The target is a DUF3489 domain-containing protein from Erythrobacteraceae. Its binding site consists mainly of β-strands, with an adjoining helical patch, and the binder is a 126-residue nanobody.

Target sequence: MTKTKEKKLNSSKANAKRKTKASIVEGLLAREDGASLDAIGKSTGWQTHSSRAFLTGLRKKGCELVRYKDGQGASIYKLTSRNVDEGTS

Starting nanobody: DVQLVESGGGLVQAGGSLRVSCAASGRTSSIIAMGWFRQAPGKEREFVAAIVWSIGRTYYADSVKGRFTISRDSAKNTVYLQMNSLKPEDTAVYYCAAAGPYGIPEVDDESDYDYWGQGTQVTVSS

Predicted complex (target, then binder):
Amino acid sequence: MTKTKEKKLNSSKANAKRKTKASIVEGLLAREDGASLDAIGKSTGWQTHSSRAFLTGLRKKGCELVRYKDGQGASIYKLTSRNVDEGTS
Amino acid sequence: DVQLVESGGGLVQAGGSLRVSCAASGRTSSIIAMGWFRQAPGKEREFVAAIVWSIGRTYYADSVKGRFTISRDSAKNTVYLQMNSLKPEDTAVYYCAAAGPYGIPEVDDESDYDYWGQGTQVTVSS
């Protein structure tokens, strides 16, 4: 029983140029330094309330997040765990 | 509930070192972050250091950066604070705290910490 070919077709080639705004934000949050709401807004064009709603949505999906204040008092958000990991498989 | 027990406080000369520990027990699987806060006489309690339990990411107050190191032993559910190059201004009661999975906890804000130890006194003499 061989299931190898579907995995290869899905791995990296489906619409490689198209990135969703959600995917961009998750990448920012996964960086060591995380992301501010301002950085999220600049990357997506979202208003601040939409950026906050996205973060709440990640938490409701079971993702673990933390935040901390930078020296200017702005909150920096960091994704620290995904509850459901699709992985590459 | 989570219970936190600090140990290792004491008297030390300026320039010296001290390590304090905090052991967590109870429903420890719900802990997102553990941190240290301190309160000197006549001052507000202030953030010292925190560690995110899942990934080991650490955060420090500017006043202790480079001198203090927070670490964890996941097997023992214990966090440590190694304090080097101690100054008289480090004299305070040091509190261990733990944040649960409620919302998106701000690791440097005491109001987002749900569980607190009794505190351990650290005194740095001149």
């Amino acid at each position: 029983m061989t299931k190898t070919k579907e995995k290869k077709l899905n791995s990296s080639k489906a619409n490689a140029k198209r990135k969703t705004k959600a995917s961009i934000v998750e990448g920012l949050l996964a960086r060591e330094d995380g992301a501010s709401l301002d950085a999220i807004g600049k990357s997506t064009g979202w208003q601040t309330h939409s950026s906050r709603a996205f973060l709440t949505g990640l938490r409701k999906k079971g993702c673990e997040l933390v935040r901390y204040k930078d020296g200017q008092g702005a909150s920096i958000y960091k994704l620290t765990s995904r509850n459901v990991d699709e992985g590459t498989s | 509930d989570v219970q936190l027990v600090e140990s290792g406080g004491g008297l030390v000369q300026a320039g010296g070192s001290l390590r304090v520990s905090c052991a967590a027990s109870g429903r420890t699987s719900s802990i997102i972050a553990m941190g240290w806060f301190r309160q000197a006489p006549g001052k507000e309690r202030e953030f010292v250091a925190a560690i995110v339990w899942s990934i080991g990411r650490t955060y420090y107050a500017d006043s202790v950066k480079g001198r203090f190191t927070i670490s964890r032993d996941s097997a023992k559910n214990t966090v440590y604070l190694q304090m080097n190059s101690l100054k008289p201004e480090d004299t305070a009661v040091y509190y261990c705290a733990a944040a649960g999975p409620y919302g998106i906890p701000e690791v440097d804000d005491e109001s987002d910490y749900d569980y607190w130890g009794q505190g351990t006194q650290v005194t740095v003499s001149s």

All structures and binding effects described here are predictions; none comes from measurement. Nanobody residues are numbered sequentially. Each design is made from and compared with the reference, the best design so far.

## Design 1

In CDR3, Tyr102 is mutated to Arg, Gly103 to Thr and Glu106 to Tyr. Tyr102 has no steady contact, Gly103 grazes target Arg59, and Glu106 lies against target Arg67, Tyr68 and Lys69, forming salt bridges with the basic pair. Introducing these mutations increases predicted affinity, and this design becomes the reference.

Tyr106 keeps those neighbours and adds a hydrogen bond to target Ser75, while Arg102 and Thr103 only brush Arg59. Binder Pro105 gains contact with target Val66, and binder Asp112 loses its salt bridge to Arg67. Aromatic packing may outweigh the lost charge pairs, although the mutations are not separated here.

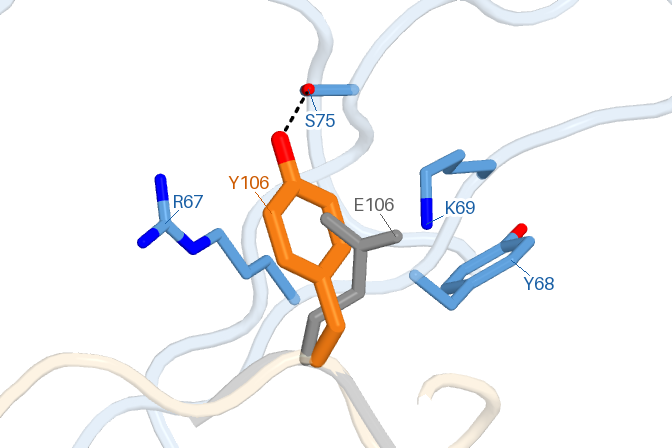
Glu106 to Tyr, with the old side chain gray, the new one orange, and target Arg67, Tyr68, Lys69 and Ser75 blue. These views use one predicted model apiece and draw its polar contacts as dashes; a bond that most other predictions lack is treated as absent in the text.

## Design 2

Arg57 (CDR2), salt-bridged to target Glu32 and Asp33, becomes Ile. Asp108 (CDR3), which contacts target Tyr68 and hydrogen-bonds to the Lys69 backbone, becomes Glu. With both in place, predicted binding is stronger, making this the new reference.

Glu108 preserves the same interactions, Ile57 only skims target Lys78, and binder Ser54 loses a hydrogen bond to target Glu64. The contacts do not explain the gain.

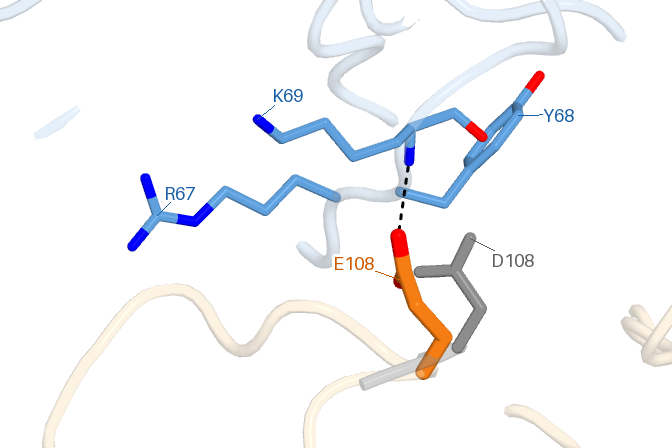
Asp108 to Glu, beside target Arg67, Tyr68 and Lys69.

## Design 3

Tyr59 (CDR2), resting on target Tyr68, becomes Glu. Ile104 (CDR3), nestled among target Leu55, Arg59, Leu65, Val66, Arg67 and Tyr77, becomes Tyr. The binder is predicted to hold the target far less firmly. No reliable binding mode emerges, perhaps reflecting lost aromatic contact, crowding around position 104, or both.

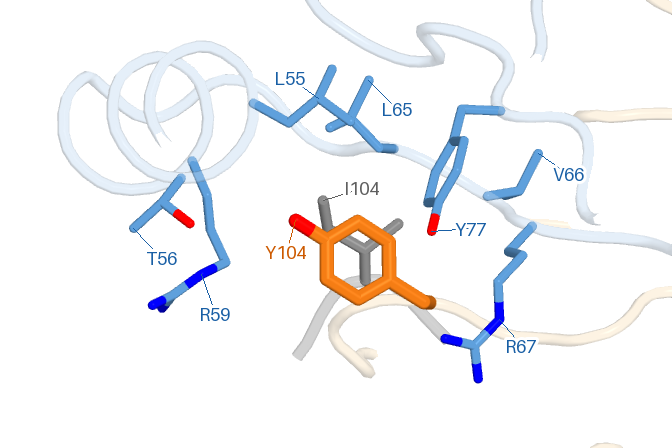
Ile104 to Tyr, among target residues including Leu55, Leu65 and Tyr77.

## Design 4

Ile32 (CDR1), which contacts target Glu64, becomes Leu, and Tyr106, spanning target Arg67 to Lys69 and Ser75, becomes Asn. If these mutations are made, binding is expected to be much poorer. The complex cannot be modelled with confidence. Asn is probably too small to replace the ring, though Leu32 may contribute.

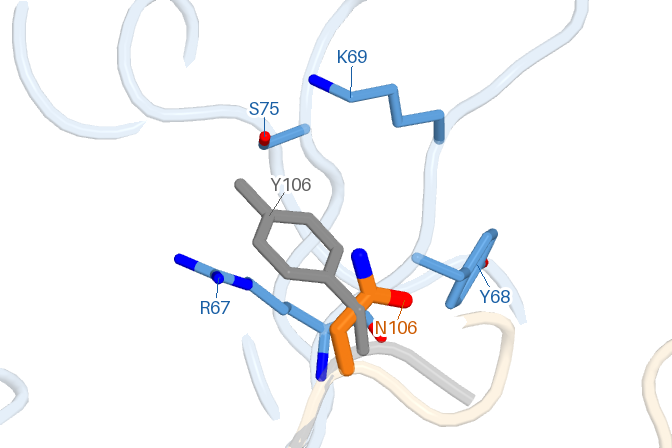
Tyr106 to Asn, beside target Arg67, Tyr68, Lys69 and Ser75.

## Design 5

Pro105, which touches target Val66 and shares a backbone hydrogen bond with Arg67, becomes Ser, while neighbouring Tyr106 becomes Trp. The variant's predicted binding falls far below the reference, and its placement is uncertain. Ser may loosen the loop, and Trp lacks the hydroxyl that could reach target Ser75.

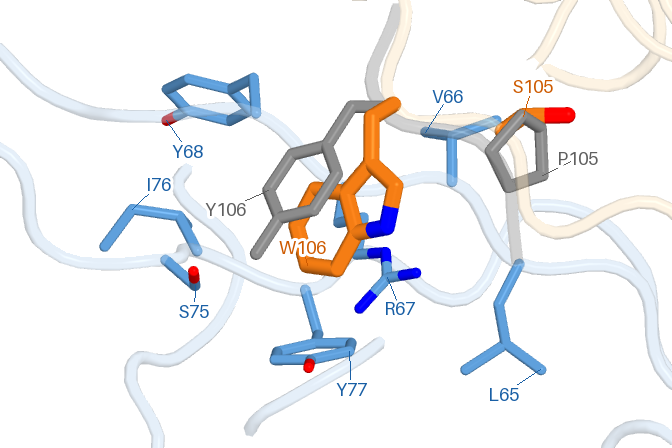
Pro105 to Ser and Tyr106 to Trp, laid onto the earlier pose near target Val66, Arg67, Tyr68 and Ser75.

## Design 6

Ile55 (CDR2), against target Thr80, becomes Tyr; Ile57, just reaching target Lys78, becomes Leu; and Ile104, in its largely hydrophobic pocket, becomes Tyr. Introducing these mutations sharply decreases predicted affinity, leaving no dependable model. Tyr104 is shared with design 3, making it a plausible cause.

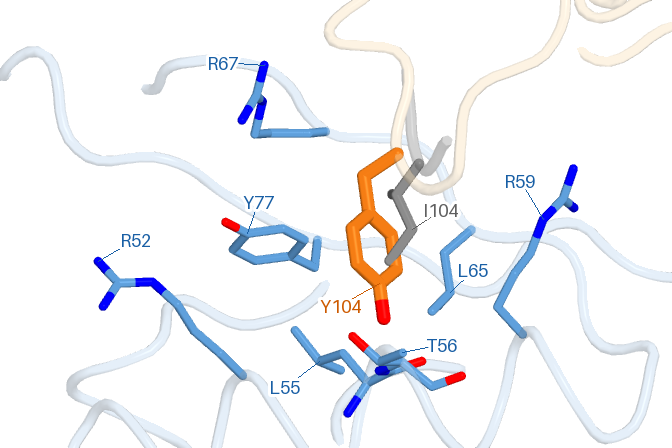
Ile104 to Tyr, near target Leu55, Arg59, Leu65 and Tyr77.

## Design 7

Ser54 (CDR2), hydrogen-bonded to the backbone of target Thr80, becomes Met. With Met in place, predicted binding is far weaker, and the binder has no well-defined position. Met presumably gives up the hydrogen bond without offering a polar interaction in return.

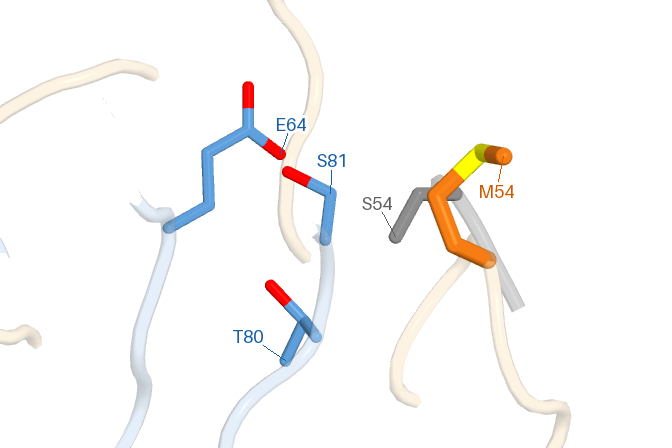
Ser54 to Met, beside target Glu64, Thr80 and Ser81.

## Design 8

The same Ser54, bonded to target Thr80, becomes Asp. The binder is predicted to hold the target much less firmly, without a trustworthy pose. The new carboxylate may be repelled by nearby target Glu64.

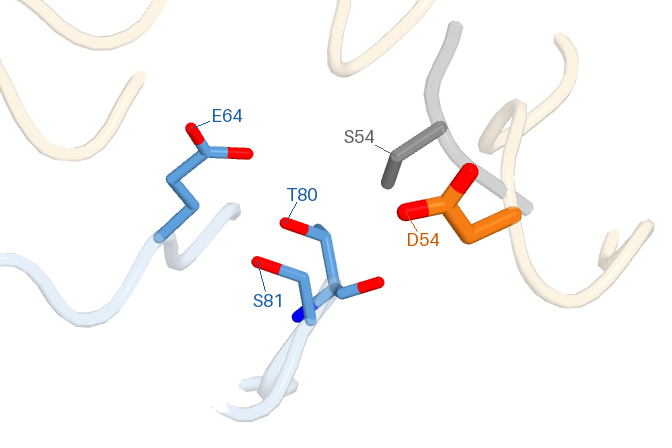
Ser54 to Asp, beside target Glu64, Thr80 and Ser81.

## Design 9

Tyr59, lying against target Tyr68, becomes Arg. If this mutation is made, binding is expected to be poorer. Arg59 of the binder still contacts Tyr68 and adds a hydrogen bond to the target Lys69 backbone, but this apparently does not compensate for losing the aromatic ring.

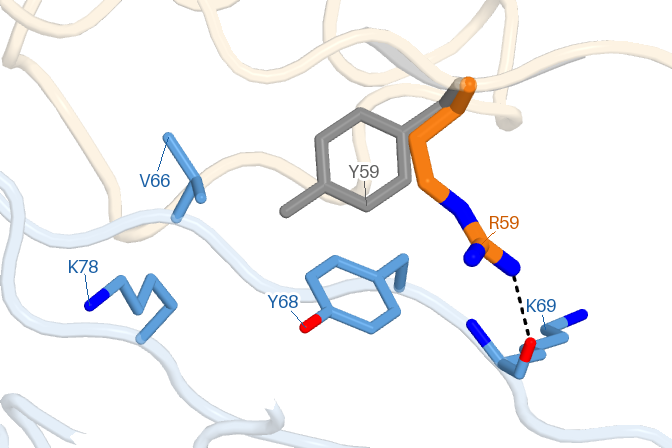
Tyr59 to Arg, near target Val66, Tyr68, Lys69 and Lys78.

## Design 10

Tyr59 becomes Arg, Pro105 becomes Arg and Tyr106 becomes Asn; the original residues line the target strand from Val66 to Lys69. Predicted binding greatly underperforms the reference, with no credible arrangement of the complex. The loss exceeds that from the position 59 mutation alone, suggesting that the CDR3 mutations add to it.

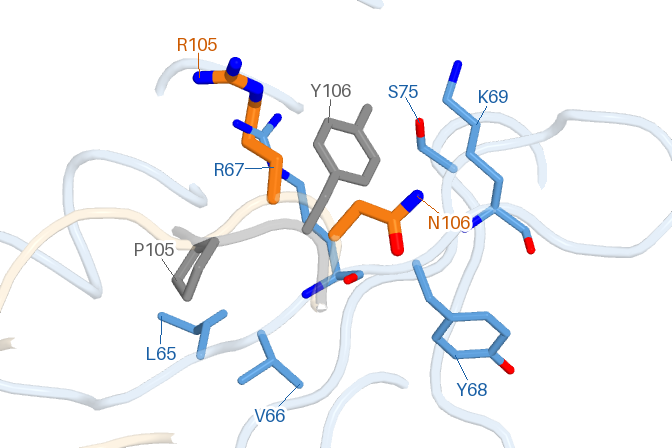
Pro105 to Arg and Tyr106 to Asn, laid onto the earlier pose near target Val66, Arg67, Tyr68 and Lys69.

## Design 11

Ser54, bonded to target Thr80, becomes Asp, and Pro105, against target Val66 and Arg67, becomes Asn. Introducing the pair greatly decreases predicted affinity and leaves the pose unresolved. Asp54 does this alone, so the effect of Asn105 cannot be read.

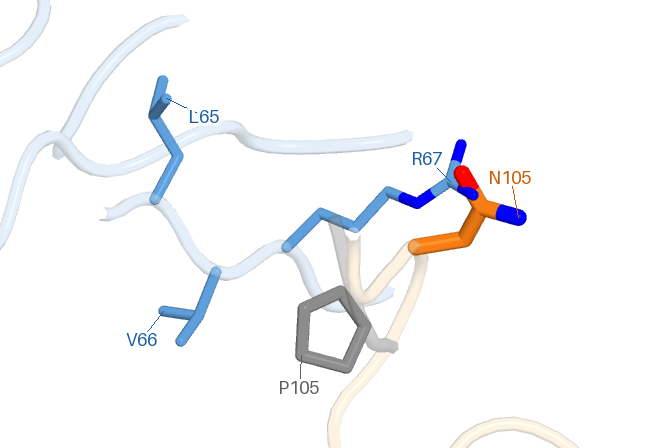
Pro105 to Asn, laid onto the earlier pose beside target Leu65, Val66 and Arg67.

## Design 12

Ile32, against target Glu64, becomes Val; Ile104, in the pocket, becomes Tyr; and Glu108, contacting target Tyr68 and Lys69, becomes Ile. With these in place, predicted binding is much weaker and no reliable complex forms in the model. The recurring Tyr104 obscures what the other mutations do.

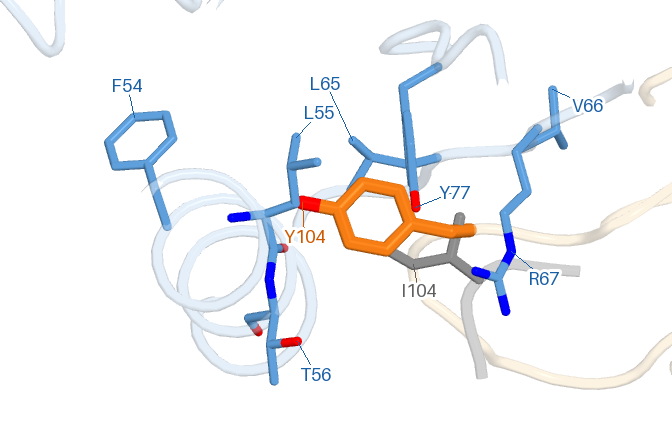
Ile104 to Tyr, laid onto the earlier pose among target Phe54, Leu55, Leu65 and Tyr77.

## Design 13

Ile104, lodged between the target's helix and strands, alone becomes Tyr. The binder is predicted to hold the target far less firmly, again with uncertain placement. This mutation is therefore enough to account for designs 3, 6 and 12. The pocket probably accommodates a compact aliphatic group but not a long ring with a polar tip.

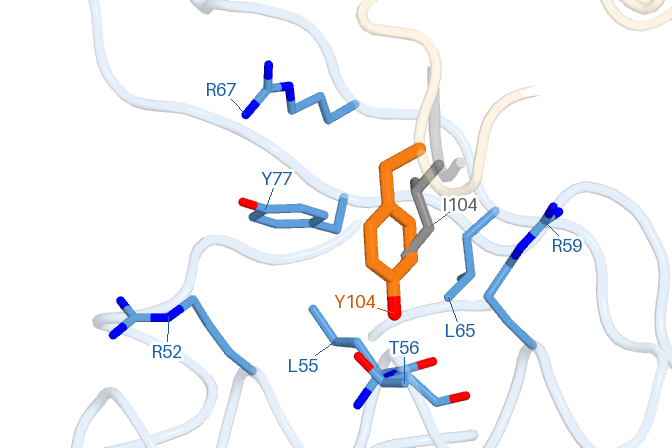
Ile104 to Tyr, among target Leu55, Arg59, Leu65, Arg67 and Tyr77.

## Design 14

Val52 (CDR2), touching target Val66 and Thr80, becomes Ile, and Tyr106, which reaches target Ser75, becomes Gln. With these mutations, binding is expected to be much poorer.

Ile52 keeps the same partners. Gln106 contacts target Lys69 and hydrogen-bonds to Arg67, which regains its salt bridge with binder Asp112, but Tyr68 and Ser75 are no longer reached. That reduced coverage may matter, as may the extra bulk at position 52.

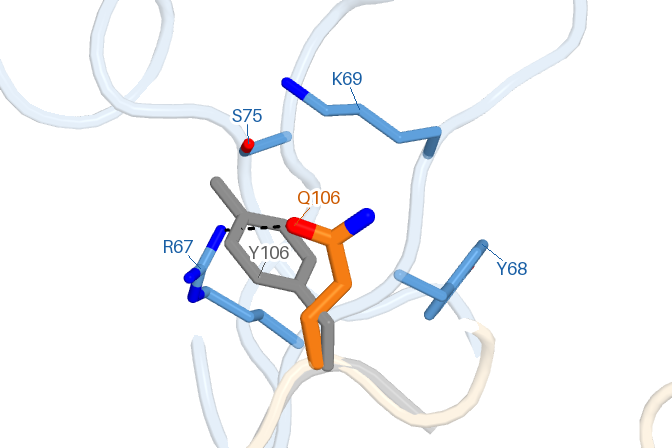
Tyr106 to Gln, beside target Arg67, Tyr68, Lys69 and Ser75.

## Design 15

Tyr106, covering target Arg67 to Lys69 and Ser75, reverts to Glu. The variant's predicted binding underperforms the reference.

Binder Glu106 and Asp112 form salt bridges with target Arg67, but position 106 loses Tyr68 and Ser75, and binder Glu108 loses its hydrogen bond to Lys69. This isolated reversal suggests that the ring and hydroxyl are worth more here than charge pairing.

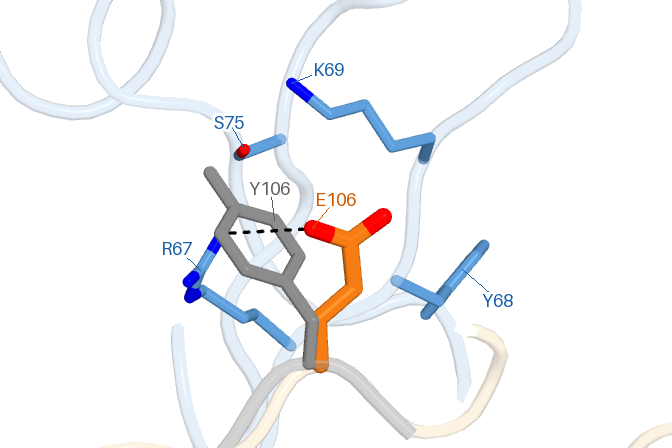
Tyr106 to Glu, beside target Arg67, Tyr68, Lys69 and Ser75.

## Design 16

Thr103, grazing target Arg59, becomes Gln; the pocket residue Ile104 becomes Glu; and Pro105, against target Val66, becomes Tyr. Introducing these mutations lowers predicted affinity steeply, with no convincing pose. Burying a charge among leucines is probably costly, although the mutations cannot be judged separately.

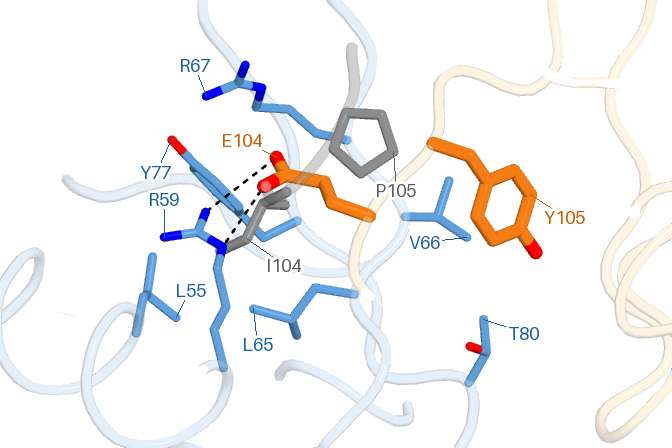
Ile104 to Glu and Pro105 to Tyr, near target Leu55, Leu65, Val66 and Tyr77.

## Design 17

Ser54, hydrogen-bonded to the target Thr80 backbone, becomes Lys. With Lys in place, predicted binding is stronger, and this design becomes the reference.

Lys54 trades that bond for packing and a salt bridge with target Glu64. Charge complementarity is the likely reason, since neither the similarly long but neutral Met nor the acidic Asp is tolerated.

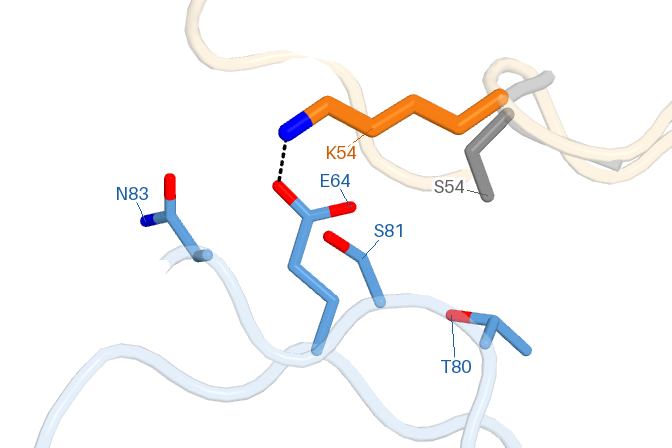
Ser54 to Lys, near target Glu64, Thr80, Ser81 and Asn83.

## Design 18

Lys54, paired with target Glu64, becomes Gln, and Thr103, at the edge of target Arg59, becomes Tyr. The binder is predicted to hold the target much less firmly.

Gln54 only brushes target Thr80, and Tyr103 remains marginal. Binder Ile55 and Ile57 gain contact with target Lys78 and Glu32, respectively, but binder Ile32 loses Glu64 and Ile104 loses Leu55. The missing salt bridge may let the binder shift, though Tyr103 could contribute.

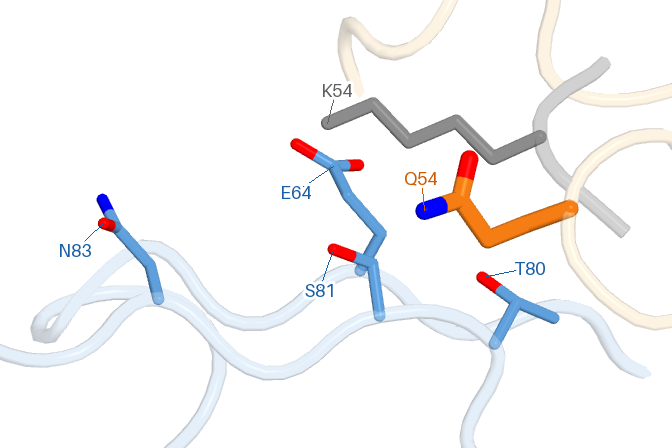
Lys54 to Gln, near target Glu64, Thr80, Ser81 and Asn83.

## Design 19

In CDR3, Pro101, whose backbone hydrogen-bonds to target Arg59, becomes Thr, and Tyr106, bonded to target Ser75, becomes Asn. Val107, which touches target Val66 and pairs with the Arg67 backbone, becomes Gln. With these mutations, binding is expected to be far poorer, and the pose is indeterminate. Lost packing along the strand and a more flexible loop are both plausible causes.

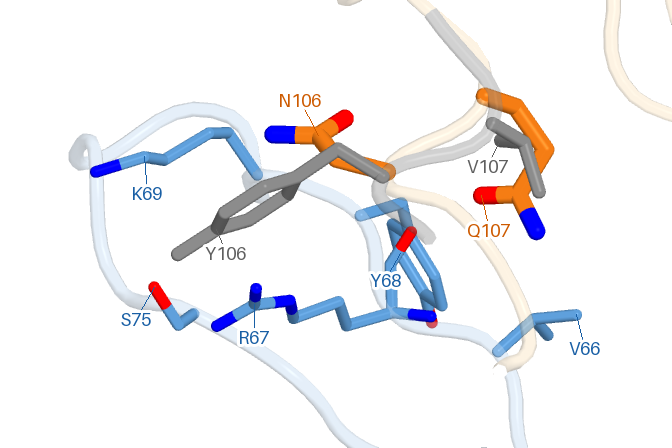
Tyr106 to Asn and Val107 to Gln, laid onto the earlier pose near target Val66, Arg67, Tyr68 and Ser75.

## Final design and target preferences

Design 17 is the best overall, with a confidently modelled interface and far stronger predicted binding than the starting nanobody. It carries Lys54, Ile57, Arg102, Thr103, Tyr106 and Glu108.

Final nanobody: DVQLVESGGGLVQAGGSLRVSCAASGRTSSIIAMGWFRQAPGKEREFVAAIVWKIGITYYADSVKGRFTISRDSAKNTVYLQMNSLKPEDTAVYYCAAAGPRTIPYVEDESDYDYWGQGTQVTVSS

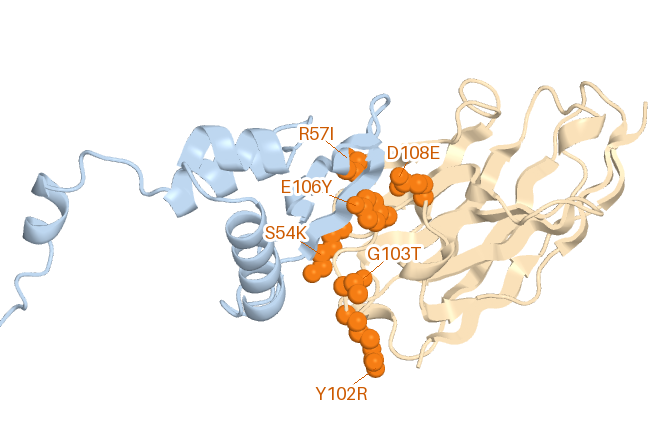
The final complex, with the target pale blue, the binder pale orange, and side chains that differ from the start as orange spheres.

The predictions favor a CDR3 that runs along target Val66 to Lys69, with binder residues 104, 105 and 107 making backbone hydrogen bonds to Arg67. They favor aliphatic Ile104 in the pocket beside target Leu55, Leu65 and Tyr77, and Tyr106 for its packing and hydrogen bond to target Ser75. In CDR2, they favor positively charged Lys54 opposite target Glu64 and aromatic Tyr59 against target Tyr68. Binder Pro105 and Val107 appear worth keeping, although neither is tested alone.

The clearest things to avoid are Tyr at binder position 104, Met or Asp at 54, and trading the tyrosines at 59 and 106 for Arg and Glu, respectively, even when a new hydrogen bond or salt bridge results.